A tyrosine on a strand of the oxaloacetate decarboxylase alpha chain was the landmark of this site, which also took in neighbouring strands, loops and short helical stretches. The binder was an antibody Fv.

Target sequence: MSKVKTEILGPVISDFLKYEATPQTRVAVAADTGTKAGKFVEYPLRGKKLLALTDEADGKVVVQPLNCIIDLSKVADADVKAATTGKTLDALKKEGDAYGIVYQGTPIA

Starting design: VH: QVQLQQPGSELVRPGASVKLSCKASGYTDTGYFVHWVKQRPGQGLEWIGNILTGKGFTNYNEKFKRKATLTVDTSSNTAYMELSSLTSEDSAVYFCTVGTMEYWGQGTSVTVSS VL: DVVMTQTPLSLPVSLGDQASISCRSSQSLLFLDGVRYLHWYLQKPGQSPKLLIYKASNRESGVPDRFSGSGSGTDFTLKISRVEAEDLGVYFCSQSLYLPFTFGGGTKLEIK

Here is the predicted structure of the unmutated complex.
């Protein structure tokens, strides 16, 4: 390893991830170049979308797929609705129930 | 501000169970973690486990998995820990603490006495 | 489980002295996000623990600036620049990176 990558200067994870059982369950997943924190990305292991906690770097963003509390107050309402086939905040919340993901806060209209 | 109310003490007999309460106030959020911590005299602090309110998901320290059962009543903002099959080793102060463990209750002193 | 080892077990001081308390973890608490998941608490007699320092070096709201925390991935230090009577009690370090969460055995700060 020739040097540490320090180029990701996107929103602080705490803007979106308020609590988690442990950081050890965070996962780096593939994301399109330029994807910003606060956008939903595919989580292939589950076939569902999860919120990117970081800006994209080297083709990846970080998500927390388990036992966490996600604040949606800096997330666009349209992105919340597009994140599930049910196209509602309630559908997103229901998806999180099986994995201990609690969504809170009011998305940006 | 967040406040956590716990009963001061419980006197119980060996082999019985006890259900400890932790009533939170000052929350507006739909979910938060409630943690339980044991402290025996002359010993340090032991994390028992936590529970995510609203969803009821739990993480247990394996040492306590067959001793403690964590539940929550979201309508009253009260978390519970039931301790079963009590022995003298269970005599301790039991704290609840919330979030990232920044707000603590005053603790419940459990005494197991024959 | 991550073992948290504190030294010393007892630290006698005079008021106004500097105090230094060490905590060593059996695994690195520096995670890939650059955060050290190590916290310090003070417990006064008959009271619950109070958070002093979170994530190795951040003072909790209301904690005087005479308290400071530092550390590497496995070796952490809490310093009190000028000990006051209200600082006496038992100090615990804790880690929140690995489940189960674990605490150090405590360091009693007491008057000589």

Every structure and binding effect described here came from computed models of the complex, and none was measured. Binder residues carry HC or LC for the heavy or light chain, and residues without a prefix are the target's. Numbering is sequential along each chain and follows no antibody scheme.

At the start, the HC loops covered Y19 to A21, N67, I69 and parts of D97 to Q104, while the LC loops met T22 to R26. Each trial was built on and compared with the best design so far, called the reference.

Trial 1 swapped T to Y at HC position 100, where the threonine rested against Y19. The variant was predicted to bind tighter and became the reference. The tyrosine kept that contact, reached K18 and hydrogen-bonded to its backbone, so the gain probably came from covering more of the strand.

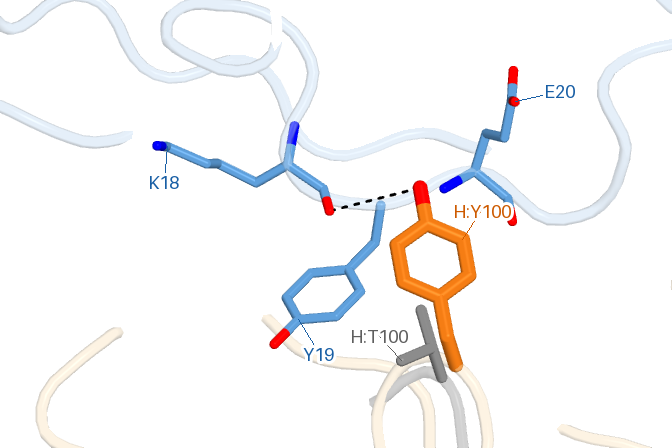
T to Y at HC position 100 beside K18, Y19 and E20, with the old side chain gray, the new one orange and the target's residues blue. The close-ups each come from a single predicted structure, whose polar contacts are dashed; a bond that most other predictions lack is treated as absent in the text.

Trial 2 combined three HC swaps: F to N at position 57, Y to N at 100 and E to D at 102. The phenylalanine lay on Y99 and G100, the tyrosine held K18 and Y19, and the glutamate grazed Y19. Carrying these, the binder was impaired in predicted binding. Contacts with Y99 and K18 disappeared, as did a hydrogen bond from HC N59 to N67. Losing both rings may have outweighed new bonds from HC D29 to Y19 and HC T30 to Q104.

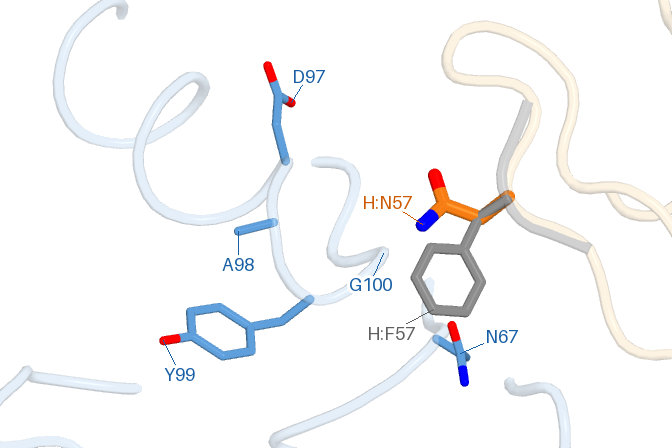
F to N at HC position 57, with N67 and D97 to G100.

Trial 3 swapped Y to E at HC position 100, replacing the ring that lay along K18 and Y19. Relative to the reference, it was predicted to bind far worse. The complex could not be modelled reliably, so no contacts explained the drop, though losing the ring may have contributed.

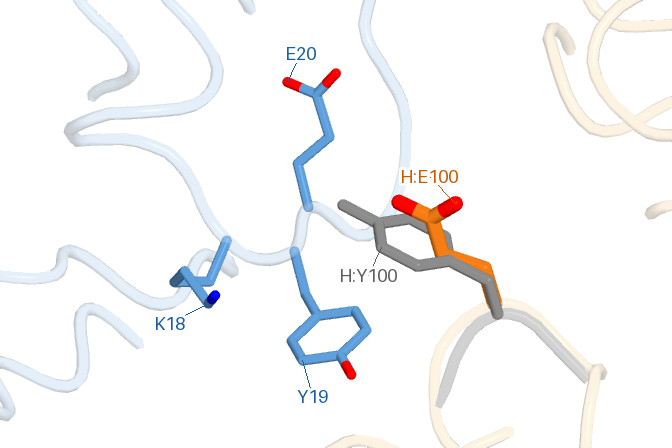
Y to E at HC position 100, with K18, Y19 and E20.

Trial 4 swapped L to S at LC position 97, where the leucine sat against P23 and Q24 and its backbone hydrogen-bonded to T22. Following the swap, computed binding was greatly reduced. No dependable pose emerged, but serine was plausibly too small to cover this patch.

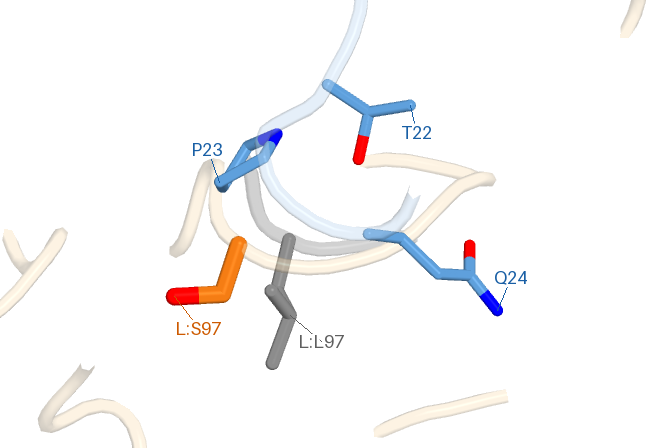
L to S at LC position 97, with T22, P23 and Q24.

Trial 5 paired T to E at HC position 30 with G to A at HC position 31. The threonine had no consistent contact, and the glycine only brushed I69, V102 and Q104. This variant bound tighter in the prediction, and both swaps were kept. The alanine settled onto I69 and V102, while the glutamate just reached Q104. A methyl filling a hydrophobic gap was the likelier cause, although neither swap was tried alone.

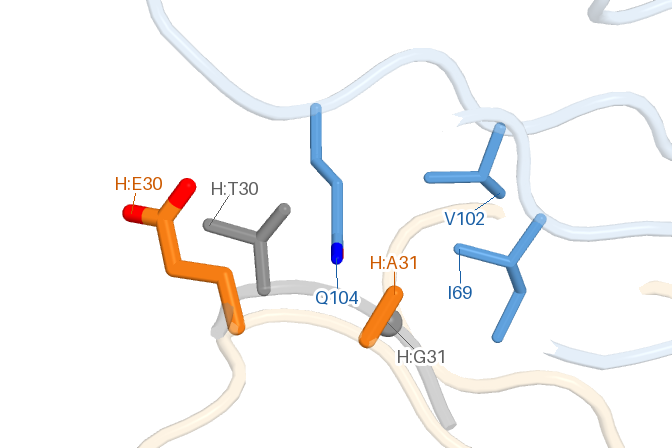
G to A at HC position 31 and T to E at HC position 30, with I69, V102 and Q104.

Trial 6 swapped F to V at LC position 31, whose ring spanned P23, Q24 and R26. With valine, the binder's modelled binding was impaired. The shorter side chain only skimmed R26, apparently unable to reach the helical turn, and HC N59 lost its bond to N67.

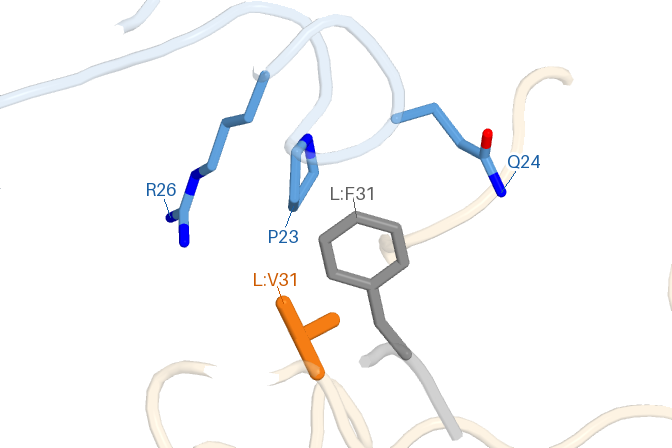
F to V at LC position 31, with P23, Q24 and R26.

Trial 7 brought together F to N at HC position 57, L to T at LC position 32 and F to H at LC position 101. HC F57 covered N67, Y99 and G100, while the LC residues lightly touched L9 and A21, respectively. Against the reference, the set was expected to bind far worse. HC N57 bonded to the D97 backbone but left N67 and Y99, and the new LC residues made little or no contact. Suspicion again fell on the missing HC ring, without proof.

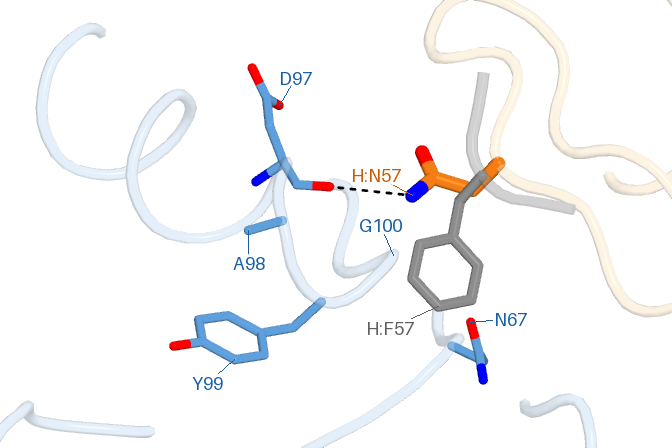
F to N at HC position 57, among N67, D97, Y99 and G100.

Trial 8 swapped Y to W at LC position 98, where the tyrosine both leaned on Q24 and hydrogen-bonded to it. Predicted binding was reduced. Tryptophan kept the packing but not the bond, suggesting that the polar interaction mattered more than ring size.

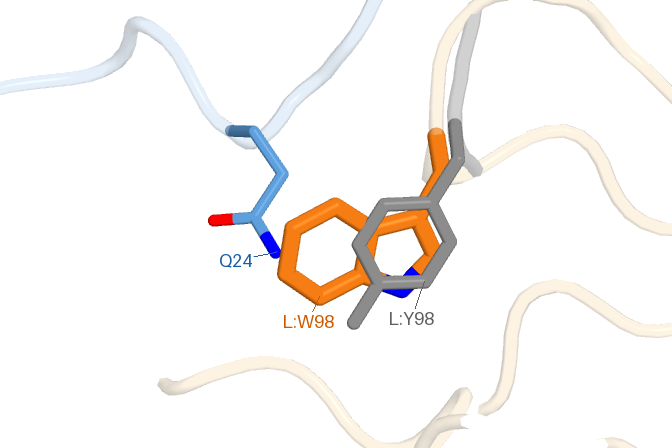
Y to W at LC position 98, next to Q24.

Trial 9 swapped L to I at HC position 52, which contacted I69 and V102. The variant was computed to bind tighter and became the reference. Isoleucine touched the same residues, but its neighbours shifted: HC E30 bonded to the G105 backbone, HC F57 traded Y99 for V102, HC A31 left V102 and HC F33 left N67. The different branching may have seated the loops better, though these mixed changes gave no clear explanation.

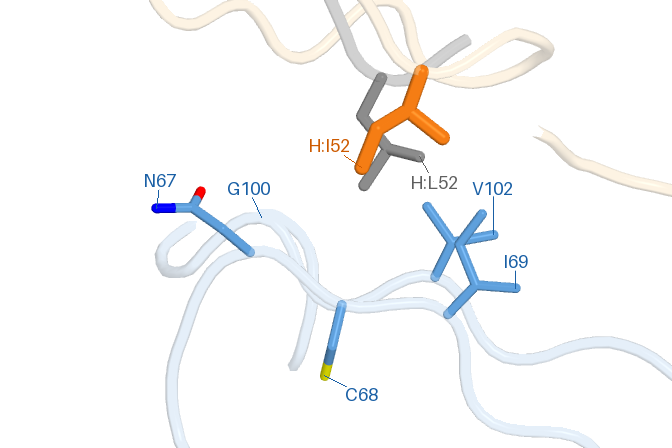
L to I at HC position 52, with N67 to I69, G100 and V102.

Trial 10 paired F to R at LC position 31 with L to E at LC position 97. Both old side chains lay against P23 and Q24. Carrying the pair, the binder was predicted to bind less well. The arginine bonded to the P23 backbone and the glutamate to Q24, but each covered less of the turn, and the arginine sat near the equally positive R26. Lost packing and repulsion probably outweighed the added hydrogen bonds.

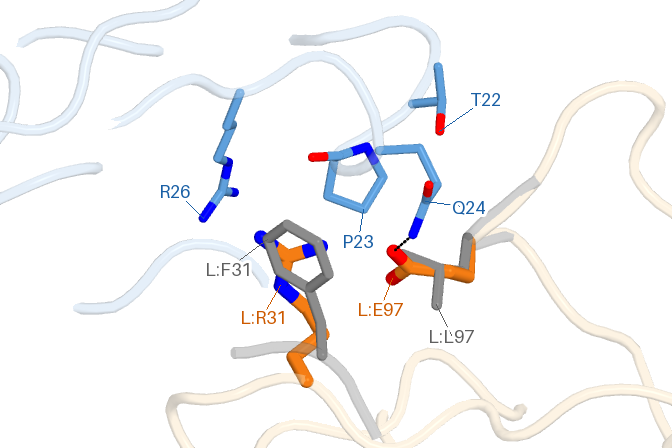
F to R at LC position 31 and L to E at LC position 97, with T22 to Q24 and R26, the old binder overlaid on the new pose.

Trial 11 made three HC swaps: K to N at position 55, F to Y at 57 and G to N at 99. The lysine formed a salt bridge with D97 and touched V102, the phenylalanine met D97, G100 and V102, and the glycine grazed Y19. Relative to the reference, the set was predicted to bind better, and all three were carried forward. HC N55 exchanged the salt bridge for a hydrogen bond to the I101 backbone, HC Y57 lay across N67, Y99 and G100, and HC N99 packed against and bonded to Y19. Any of these could have supplied the gain.

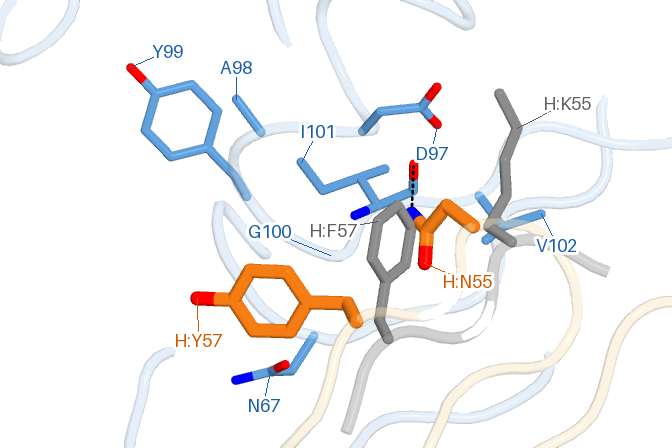
F to Y at HC position 57 and K to N at HC position 55, with N67 and D97 to V102.

Trial 12 swapped F to H at LC position 101, which scarcely reached A21. Computed binding was essentially unaltered, and the reference stayed. Histidine gained a hydrogen bond to the A21 backbone, perhaps only repaying the cost of taking a polar group out of water.

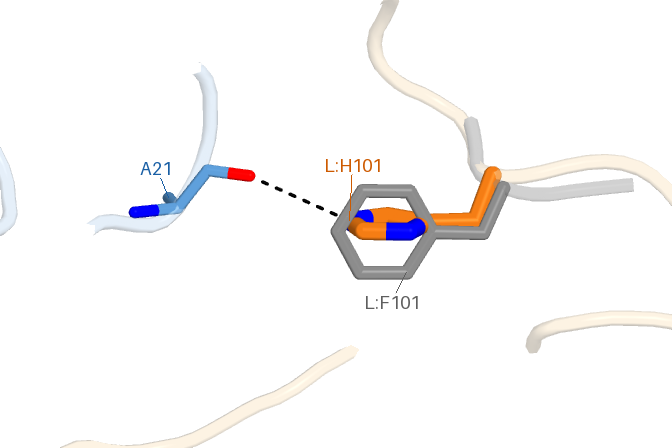
F to H at LC position 101, next to A21.

Trial 13 combined N to D at HC position 99, Y to D at HC position 100 and F to H at LC position 31. Both HC residues contacted Y19, and the phenylalanine covered P23 and Q24. Variant and reference were predicted to bind about equally, so nothing was kept. HC D99 preserved the bond to Y19, HC D100 nearly lost contact, and LC H31 retained its packing while bonding to Q24 and the P23 backbone. An LC gain may have offset an HC loss.

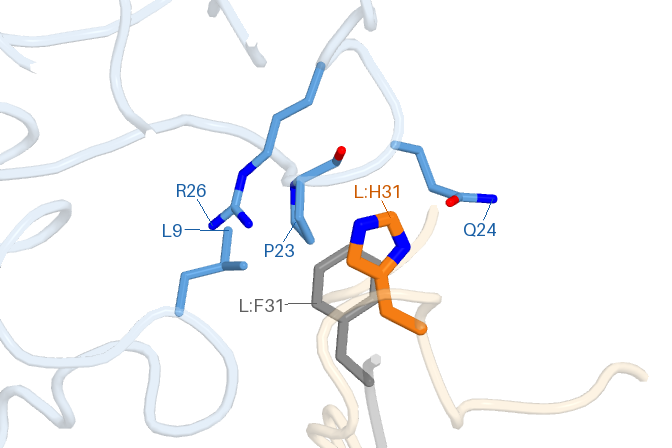
F to H at LC position 31, with L9, P23, Q24 and R26.

Trial 14 swapped I to W at HC position 52, by then nestled among N67, I69 and G100. With tryptophan, the binder was severely impaired in modelled binding. The ring touched only V102, HC A31 came off I69 and V102, and HC F33 left E20. Its bulk seemed to prise the neighbouring loop from the target.

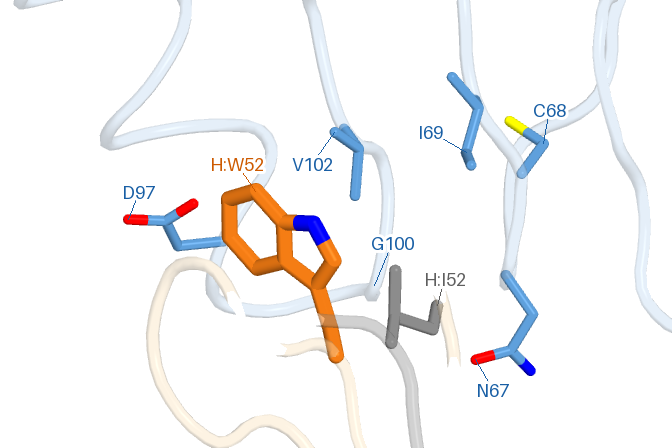
I to W at HC position 52, with N67 to I69, D97, G100 and V102.

Trial 15 swapped N to M at HC position 99, a hydrogen-bonding partner of Y19. It was expected to bind about as well as the reference and was not adopted. Methionine bonded to Y19 through its backbone and reached I69, but HC A31 lost I69 and HC F33 lost E20 and A21, which likely cancelled any benefit.

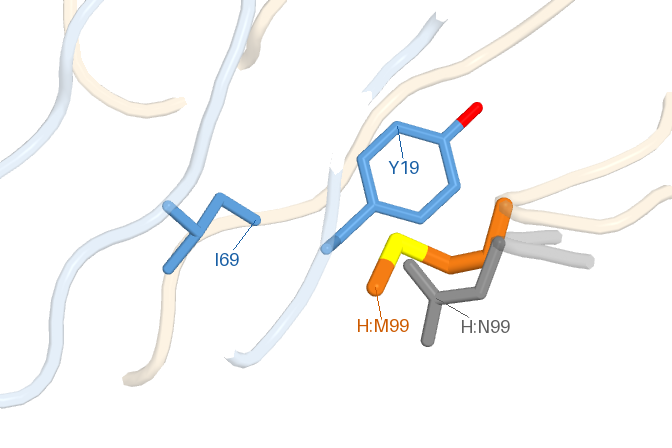
N to M at HC position 99, with Y19 and I69.

Trial 16 paired F to R at HC position 33 with Y to V at LC position 37. The phenylalanine spanned Y19, E20, A21 and I69, and the tyrosine rested on P23. After these swaps, predicted binding fell sharply. There was no trustworthy pose to interpret. Putting a charge in place of the central HC ring was a plausible cause, but the two effects could not be separated.

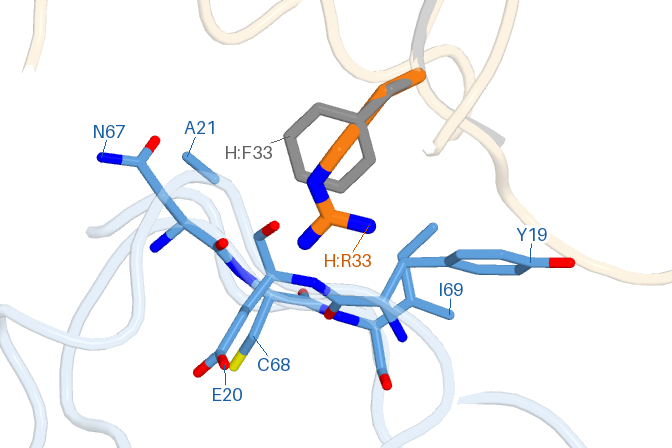
F to R at HC position 33, with Y19 to A21 and N67 to I69, the variant overlaid on the earlier design's pose.

Trial 17 swapped Y to Q at LC position 37, whose ring touched P23. The variant bound about the same in the prediction, and the tyrosine stayed. Glutamine still reached P23, suggesting that a ring was optional here, although LC L99 lost contact with T22.

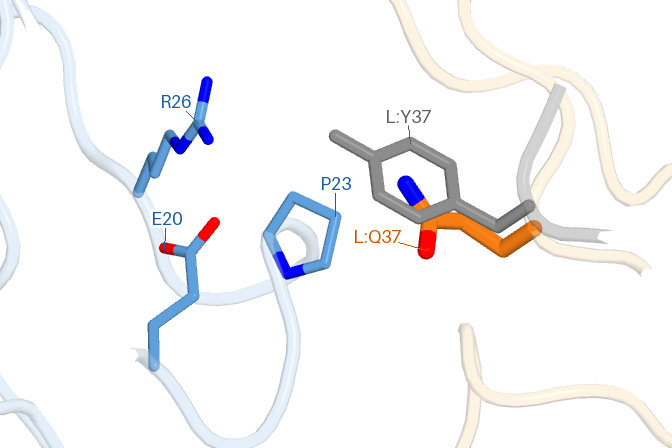
Y to Q at LC position 37, with E20, P23 and R26.

Trial 18 combined A to I at HC position 31, F to K at LC position 31 and L to I at LC position 99. The alanine met I69, V102 and Q104, the phenylalanine P23 and Q24, and the leucine T22. Carrying these, the binder had poorer computed binding. HC I31 made no lasting contact, LC K31 kept only P23, and LC I99 hardly reached T22. HC Y32 gained Y19 and I69, but HC F33 and HC I52 left I69 and HC N99 lost its bond to Y19. Crowding at HC position 31 and looser LC packing may both have contributed.

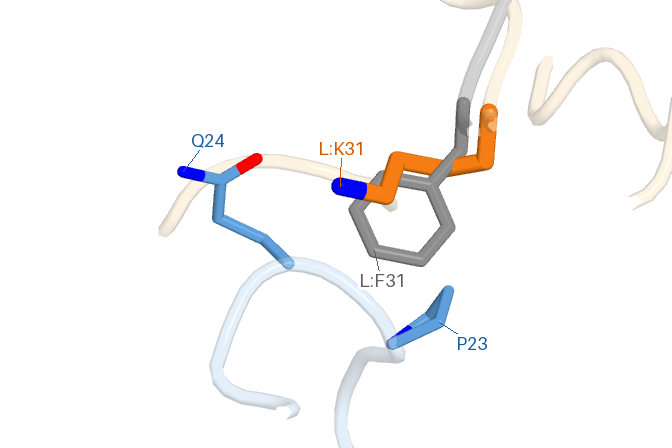
F to K at LC position 31, with P23 and Q24, the old binder overlaid on the new pose.

The best design overall came from trial 11 and was predicted to bind far better than the start. Its swaps were all on the HC: T to E at position 30, G to A at 31, L to I at 52, K to N at 55, F to Y at 57, G to N at 99 and T to Y at 100.

Final design: VH: QVQLQQPGSELVRPGASVKLSCKASGYTDEAYFVHWVKQRPGQGLEWIGNIITGNGYTNYNEKFKRKATLTVDTSSNTAYMELSSLTSEDSAVYFCTVNYMEYWGQGTSVTVSS VL: DVVMTQTPLSLPVSLGDQASISCRSSQSLLFLDGVRYLHWYLQKPGQSPKLLIYKASNRESGVPDRFSGSGSGTDFTLKISRVEAEDLGVYFCSQSLYLPFTFGGGTKLEIK

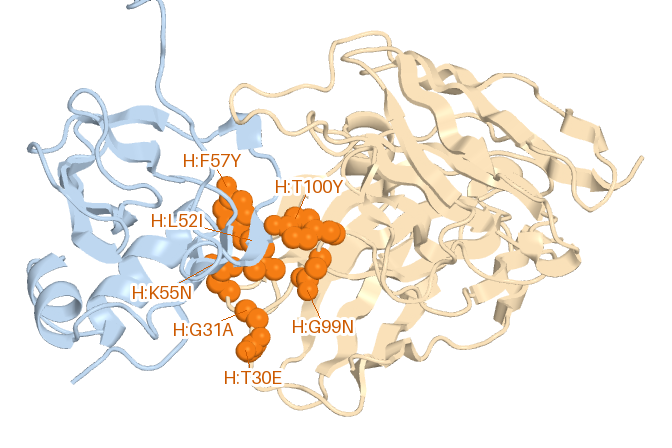
The whole final complex, with the target pale blue, the binder pale orange and side chains that differ from the start as orange spheres.

Over N67, I69, G100 and V102, the predictions favored a close, largely hydrophobic fit: alanine at HC 31, isoleucine at HC 52 and an aromatic ring at HC 57. Asparagine served at HC 55, so the salt bridge to D97 appeared dispensable. Around Y19, they favored tyrosine at HC 100 and designs retaining HC F33, while HC 99 accepted either asparagine or methionine.

At P23 and Q24, they favored a ring at LC 31, leucine at LC 97 and a hydrogen-bonding tyrosine at LC 98, with more freedom at LC 37. LC D33 paired with R26 but was never varied. The predictions argued most clearly against tryptophan at HC 52, glutamate at HC 100 and small residues at LC 31 or LC 97. Combined swaps also cautioned against asparagine at HC 57, bulk at HC 31 and positive charge at HC 33 or LC 31. Added hydrogen bonds seldom improved predicted binding when they came at the expense of packing.